The target is a bacterial plasmid stabilization protein: MAKPVRLRQLAAADLDDASEYYRREAGEQTALDFVDAVERGIKRLRRNPQVGSLRFAYELAIPDLRAWPLERFPDVVFYVITDEEIDVWRVLHTRRDVPATIESPEA

The starting binder is a nanobody, numbered sequentially along its chain: QVQLQESGGGLVQPGGSLRLSCAASGSFLSFFEMGWYRQAPGKQRELVAAINNRGRTKYADSVKGRFTISRDNAKNTVYLQMNSLKPEDTAVYYCTADFRFTDEEYWGQGTQVTVSS

The site spans the target's strand residues Val5 and Leu7 and a helical surface from Leu15 to Arg46, where hydrophobic side chains lie among acidic ones. The nanobody meets it with its loops CDR1, CDR2 and CDR3, and every mutation below is in the nanobody. All structures and changes in binding come from computer prediction, with nothing measured in the lab.

Problem: Which direction does the predicted affinity move with Arg54→Tyr?

Solution: Sharply downward. Arg54, in CDR2, forms salt bridges with target Asp33 and Asp36, lies against Leu32 and hydrogen bonds to its backbone. With tyrosine the complex cannot be modelled reliably, perhaps because the acidic patch loses its positive partner. Arginine stays.

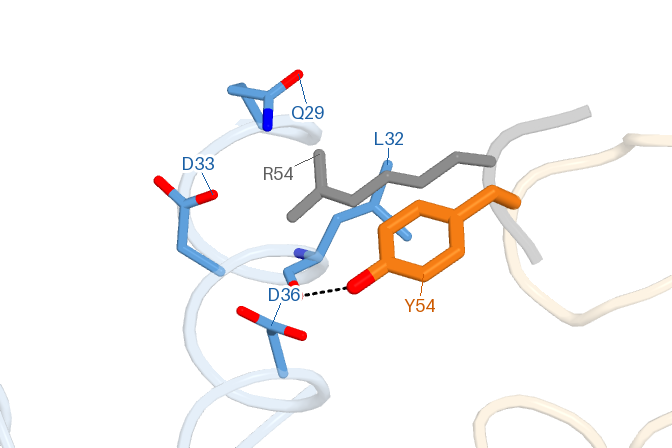
Arg54→Tyr near target Leu32, Asp33 and Asp36, with the old side chain gray, the new one orange and target residues blue. Only one of the repeated predictions is pictured each time, with dashes for its possible hydrogen bonds; a bond that most other predictions lack is treated as absent in the text.

Problem: Is Arg100→Lys bad news for predicted binding?

Solution: No, neither good nor bad. Arg100, in CDR3, pairs with target Asp36 and Glu39 and rests on Val35. Lysine gives up Asp36 but retains the Glu39 salt bridge and the Val35 contact, which seems sufficient. The starting design remains the best design so far.

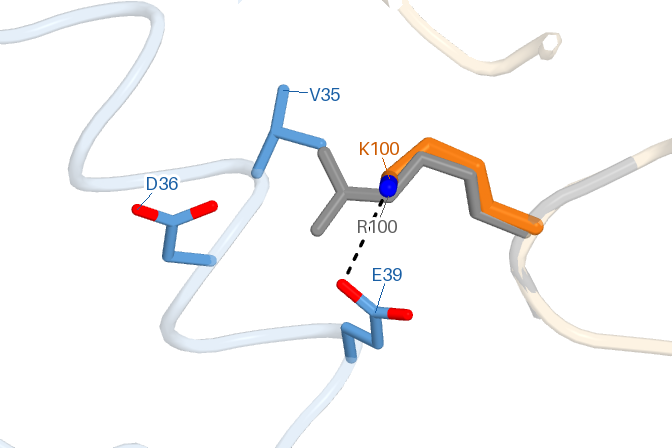
Arg100→Lys beside target Val35, Asp36 and Glu39.

Problem: Say what Arg100→Gln + Phe101→Tyr does to the modelled interaction.

Solution: It loosens it greatly, and no dependable placement emerges. Glutamine removes the charge facing target Asp36 and Glu39. Tyrosine adds a hydroxyl where Phe101 nestles among target Leu7, Leu15, Val35, Val38 and Ile42. Either could be costly, and neither is kept.

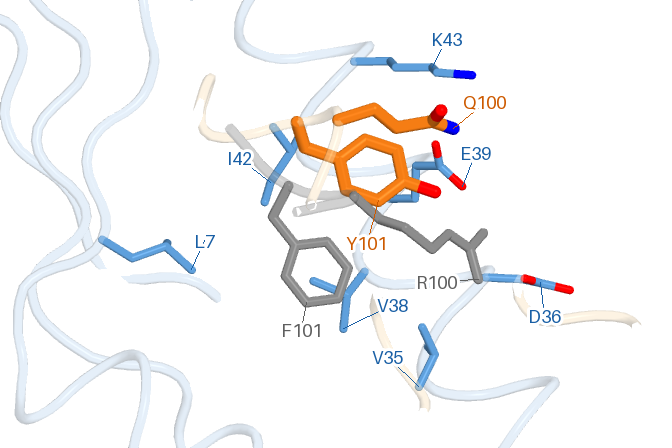
Arg100→Gln + Phe101→Tyr, overlaid on the earlier pose, near target Leu7, Asp36, Glu39 and Ile42.

Problem: Which way does the computed affinity go with Phe101→Ile?

Solution: Upward. Isoleucine lets go of target Leu15 and Val35, holds on to Leu7, Val38, Glu39 and Ile42, and adds a backbone hydrogen bond to Arg46. In CDR1, Phe31 trades target Asp16 and Ser19 for Phe34 and Val38, while Ser27 gains a hydrogen bond to Asp16. The smaller hydrophobic side chain may let the loops settle more closely. This becomes the best design so far.

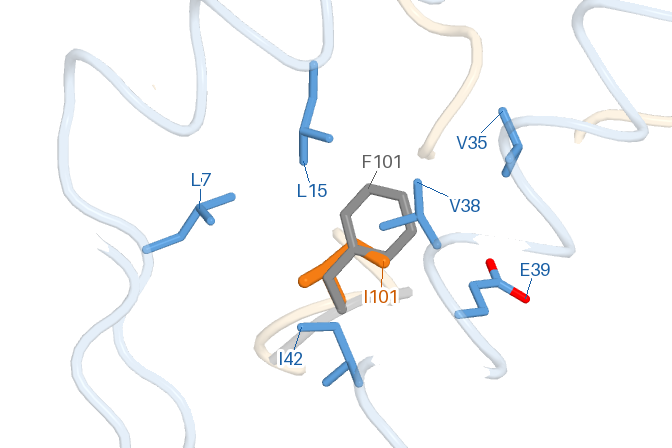
Phe101→Ile among target Leu7, Leu15, Val35, Val38 and Ile42.

Problem: May I ask whether Leu29→Asn + Arg100→Leu is bad news for predicted binding?

Solution: Yes, very bad news, with no trustworthy model of the complex. Leu29, in CDR1, has no lasting target contact to lose, whereas leucine at 100 cannot maintain the salt bridge to target Glu39. The lost charge is a suspect, but the pair does not isolate it. Both are dropped.

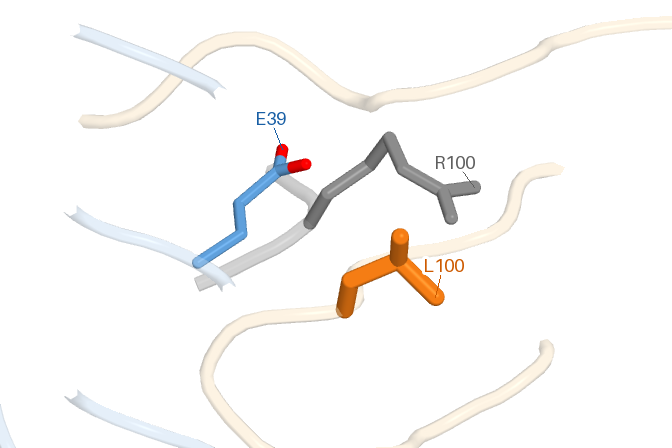
Arg100→Leu next to target Glu39.

Problem: Say what Leu29→Asn + Thr102→Ile does to the predicted interaction.

Solution: It loosens it. In CDR3, Ile102 covers target Val5 and Leu7 as threonine does. Asn29 only grazes target Asp16, and the binder's Phe31 loses target Phe34, hinting at a disturbed CDR1. Neither mutation is kept.

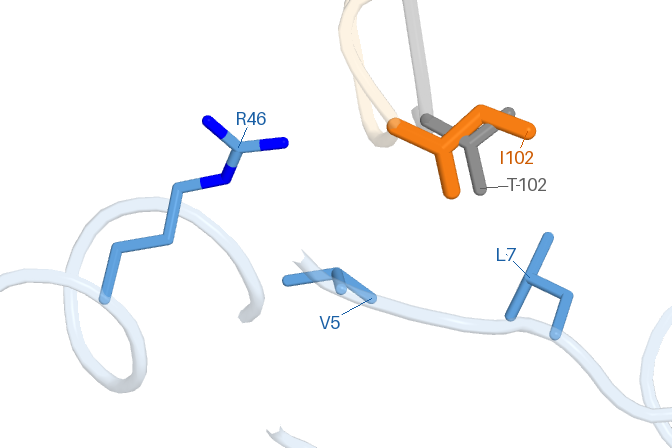
Thr102→Ile by target Val5, Leu7 and Arg46.

Problem: With Ile101 in place, where does Arg54→Tyr take the predicted affinity?

Solution: Downward. Tyrosine hydrogen bonds to target Asp36, but the salt bridges to Asp33 and Asp36 are gone. The binder's Asn53 swaps target Leu32 for a hydrogen bond to Glu39, and its framework Asn73 loses one to Glu28. Neutral bonds appear to be a poor exchange for charge pairing here, so arginine stays.

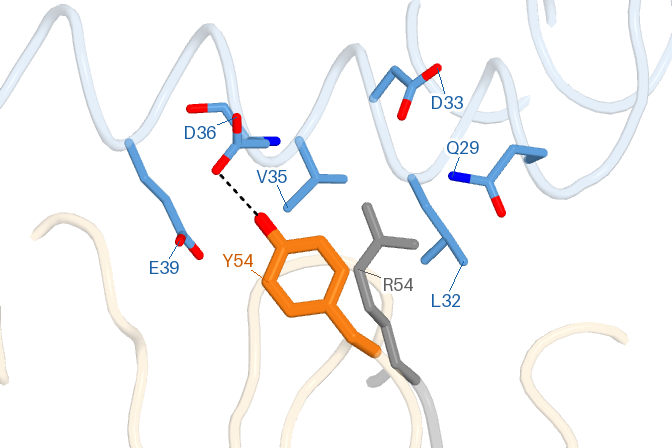
Arg54→Tyr facing target Leu32, Asp33, Asp36 and Glu39.

Problem: Is Leu29→Asn alone bad news for modelled binding?

Solution: Yes, it's bad news. Asn29 gains a hydrogen bond to target Asp16, but the binder's Ser27 and Phe28 lose their hold on that residue, and Phe31 again leaves target Phe34. Leucine may help shape CDR1 even without touching the target, and it is retained. This loss is milder than with Arg100→Leu added, suggesting that mutation does harm of its own.

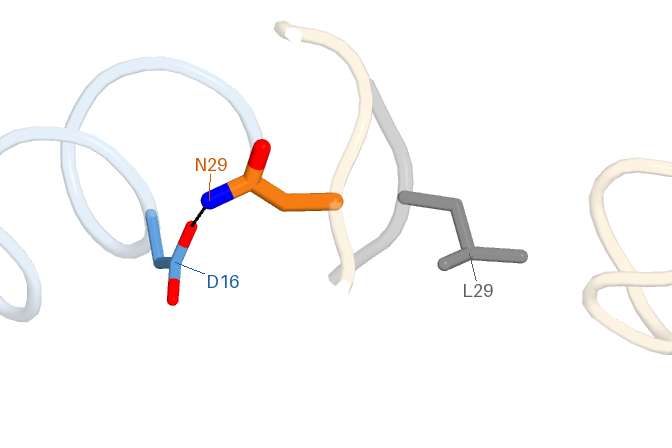
Leu29→Asn beside target Asp16.

Problem: Say what Ser27→Asn + Arg56→Ser does to the computed interaction.

Solution: Nothing notable; the interaction holds. Asn27 lies against target Asp16 and makes a backbone hydrogen bond in place of serine's bond, apparently an even trade. Position 56, in CDR2, has no regular target contact either way. The best design so far is unchanged.

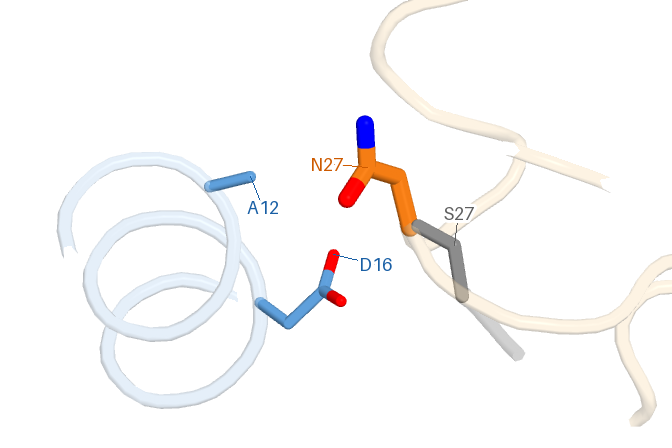
Ser27→Asn near target Ala12 and Asp16.

Problem: Which direction does the predicted affinity move with Arg54→Ile?

Solution: Steeply downward, and the binder's placement becomes uncertain. Isoleucine could in principle suit target Leu32, but it offers neither charge nor hydrogen bonds to Asp33 and Asp36. It is discarded.

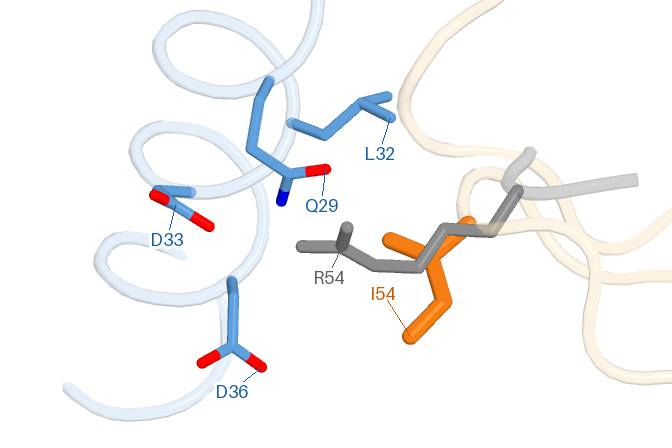
Arg54→Ile near target Leu32, Asp33 and Asp36.

Problem: If you don't mind my asking, is Ser30→Asp + Phe31→Leu bad news for predicted binding?

Solution: Yes, it is. In CDR1, Ser30 only brushes the target, while Asp30 hydrogen bonds to target Ser19 and pairs with Arg23. However, Leu31 retains just Val35 of the target patch that phenylalanine covers, giving up Leu15, Phe34 and Val38. The binder's Asn73 also loses its bond to target Glu28. Lost packing may outweigh the polar gains, and the pair is dropped.

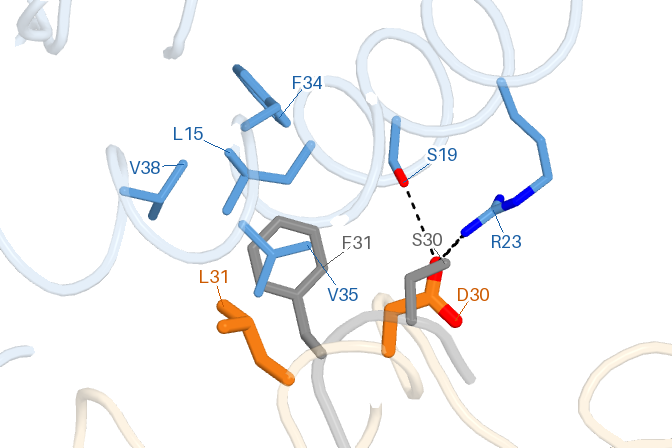
Ser30→Asp + Phe31→Leu among target Leu15, Ser19, Arg23, Phe34, Val35 and Val38.

Problem: Say what Thr102→Ile alone does to the modelled interaction.

Solution: Very little. Both side chains branch near the backbone and sit against target Val5 and Leu7, so the earlier loss with Leu29→Asn + Thr102→Ile probably comes from Asn29. The binder's Arg100 loses its salt bridge to target Glu39 at no clear cost, so that bridge is evidently not always needed. Threonine stays.

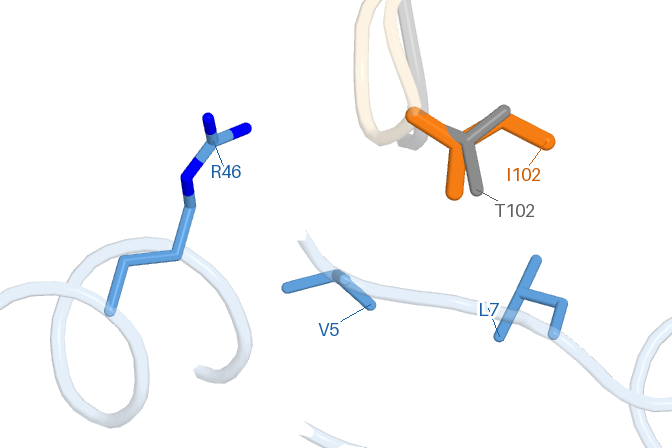
Thr102→Ile against target Val5 and Leu7.

Problem: Which way does the expected affinity move with Ser30→Leu?

Solution: Upward. Serine merely skims target Ser19 and Val35, whereas leucine reaches target Leu32, and the binder's Phe31 regains contact with Ser19. Covering more hydrophobic helix surface is the likely benefit. Leu30 joins Ile101 in the best design so far.

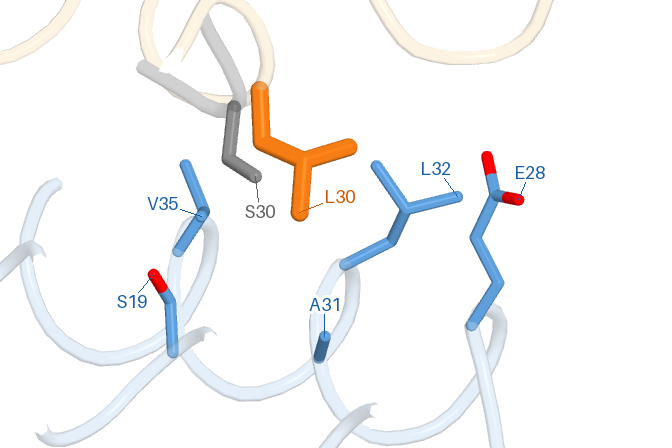
Ser30→Leu near target Ser19, Leu32 and Val35.

Problem: Is Arg54→Leu + Thr102→Pro bad news for predicted binding?

Solution: Yes, very much so, and no reliable arrangement is found. Leucine cannot pair with target Asp33 and Asp36, while proline constrains the CDR3 backbone beside target Val5 and Leu7. Their shares of the loss are unknown, and neither is kept.

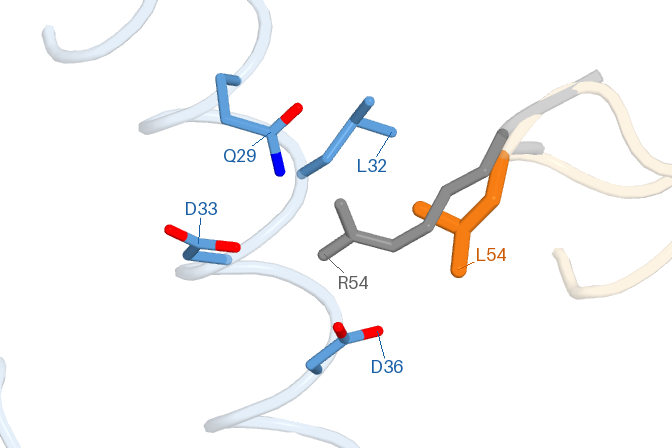
Arg54→Leu, overlaid on the earlier pose, near target Leu32, Asp33 and Asp36.

Problem: With Leu30 and Ile101 present, say what Arg54→Tyr does to the predicted interaction.

Solution: It loosens it. Tyrosine makes only glancing contact with target Leu32 and Asp36, and the salt bridges disappear. Better packing elsewhere does not seem to make arginine dispensable, so it stays.

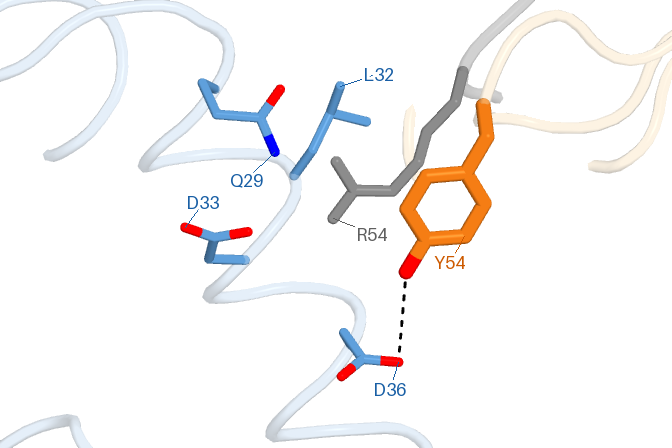
Arg54→Tyr alongside target Leu32, Asp33 and Asp36.

Problem: Which direction does the computed affinity move with Arg54→Met?

Solution: Far downward. Methionine is long and flexible like arginine and still rests on target Leu32, but it leaves Asp33 and Asp36 without their salt bridges. The binder's Phe28 picks up target Ala12, while Phe31 loses Ser19 and Asn73 loses its bond to Glu28. Arginine's charged tip appears to be what counts, and methionine is dropped.

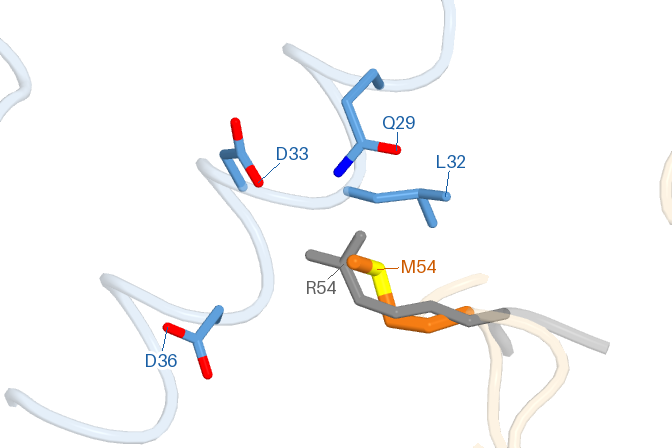
Arg54→Met beside target Leu32, Asp33 and Asp36.

Problem: May I ask whether Asp103→Glu is bad news for modelled binding?

Solution: No, neither good nor bad. Either acid at this CDR3 position forms a salt bridge with target Arg46, whose flexibility may accommodate the extra length. Aspartate stays.

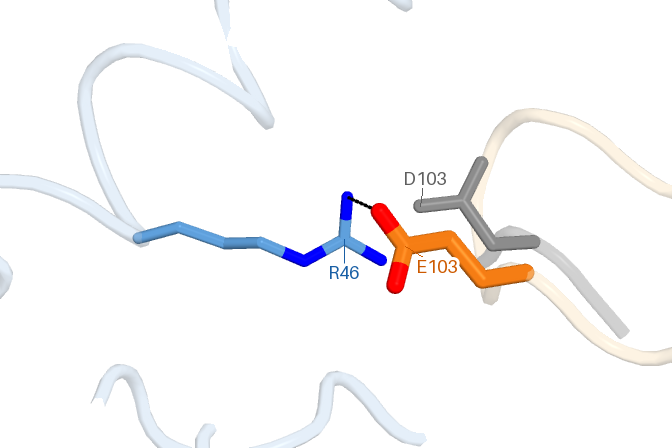
Asp103→Glu opposite target Arg46.

Problem: Say what Ser27→Asn + Phe32→His does to the predicted interaction.

Solution: It tightens it. Ser27 by now only brushes target Asp16, whereas Asn27 lies against it, makes a backbone hydrogen bond to it and also bonds to Ser19. His32, in CDR1, hydrogen bonds to target Glu39, where phenylalanine has no lasting contact. The binder shifts: its Leu29 meets target Glu28 and Leu32, its Leu30 reaches Leu15, and its Phe31 leaves Leu15, Ser19 and Val35. The new polar contacts plausibly help, though neither mutation is tested alone. Both are kept.

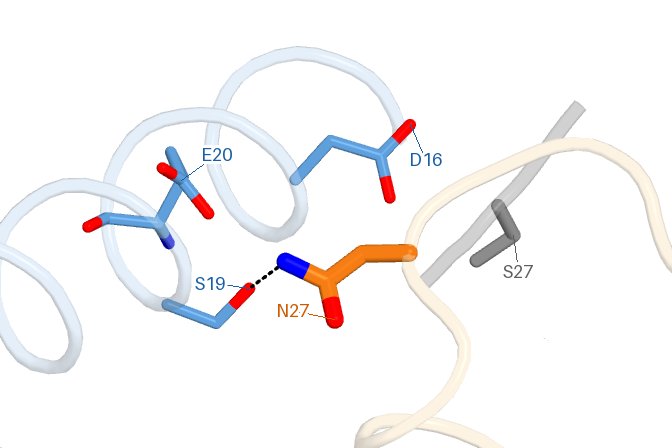
Ser27→Asn near target Asp16, Ser19 and Glu20, with the earlier binder overlaid on this design's pose.

The best design overall carries Ser27→Asn + Ser30→Leu + Phe32→His + Phe101→Ile. Its interface is modelled with confidence, and it is predicted to bind far better than the starting nanobody: QVQLQESGGGLVQPGGSLRLSCAASGNFLLFHEMGWYRQAPGKQRELVAAINNRGRTKYADSVKGRFTISRDNAKNTVYLQMNSLKPEDTAVYYCTADFRITDEEYWGQGTQVTVSS

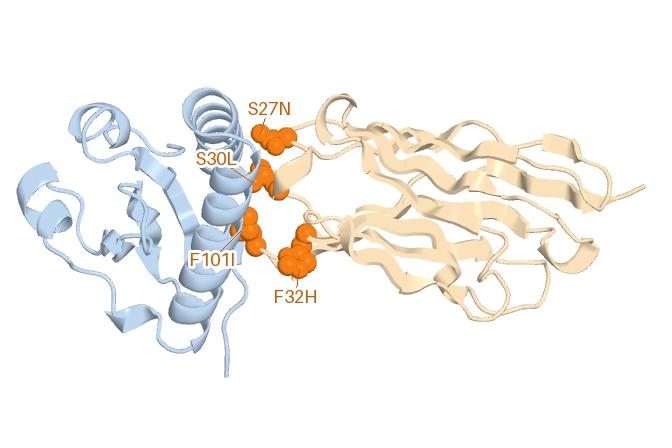
The whole final complex, with the target pale blue, the binder pale orange and side chains that differ from the start as orange spheres.

What does this target want from a binder? The predictions most consistently favor arginine at binder position 54, spanning target Leu32 to pair with Asp33 and Asp36. They favor aliphatic side chains on the hydrophobic surface: Ile101 against target Leu7 and Val38, and Leu29 and Leu30 along the helices. The binder's Phe99 and Thr102 cover the target strand, with isoleucine tolerated at 102, and either acid at 103 serves target Arg46. Polar partners complete the interface, with Asn27 at target Asp16 and Ser19, His32 at Glu39, and framework Asn73 at Glu28.

The predictions argue against tyrosine or hydrophobic replacements at 54, asparagine at 29, and Asp30 combined with Leu31. Arginine or lysine is the cautious choice at 100, although it makes no steady contact in the final model and neutral residues are tried there only alongside other mutations. A new hydrogen bond or salt bridge is not expected to help when it comes at the cost of existing packing or charge pairs.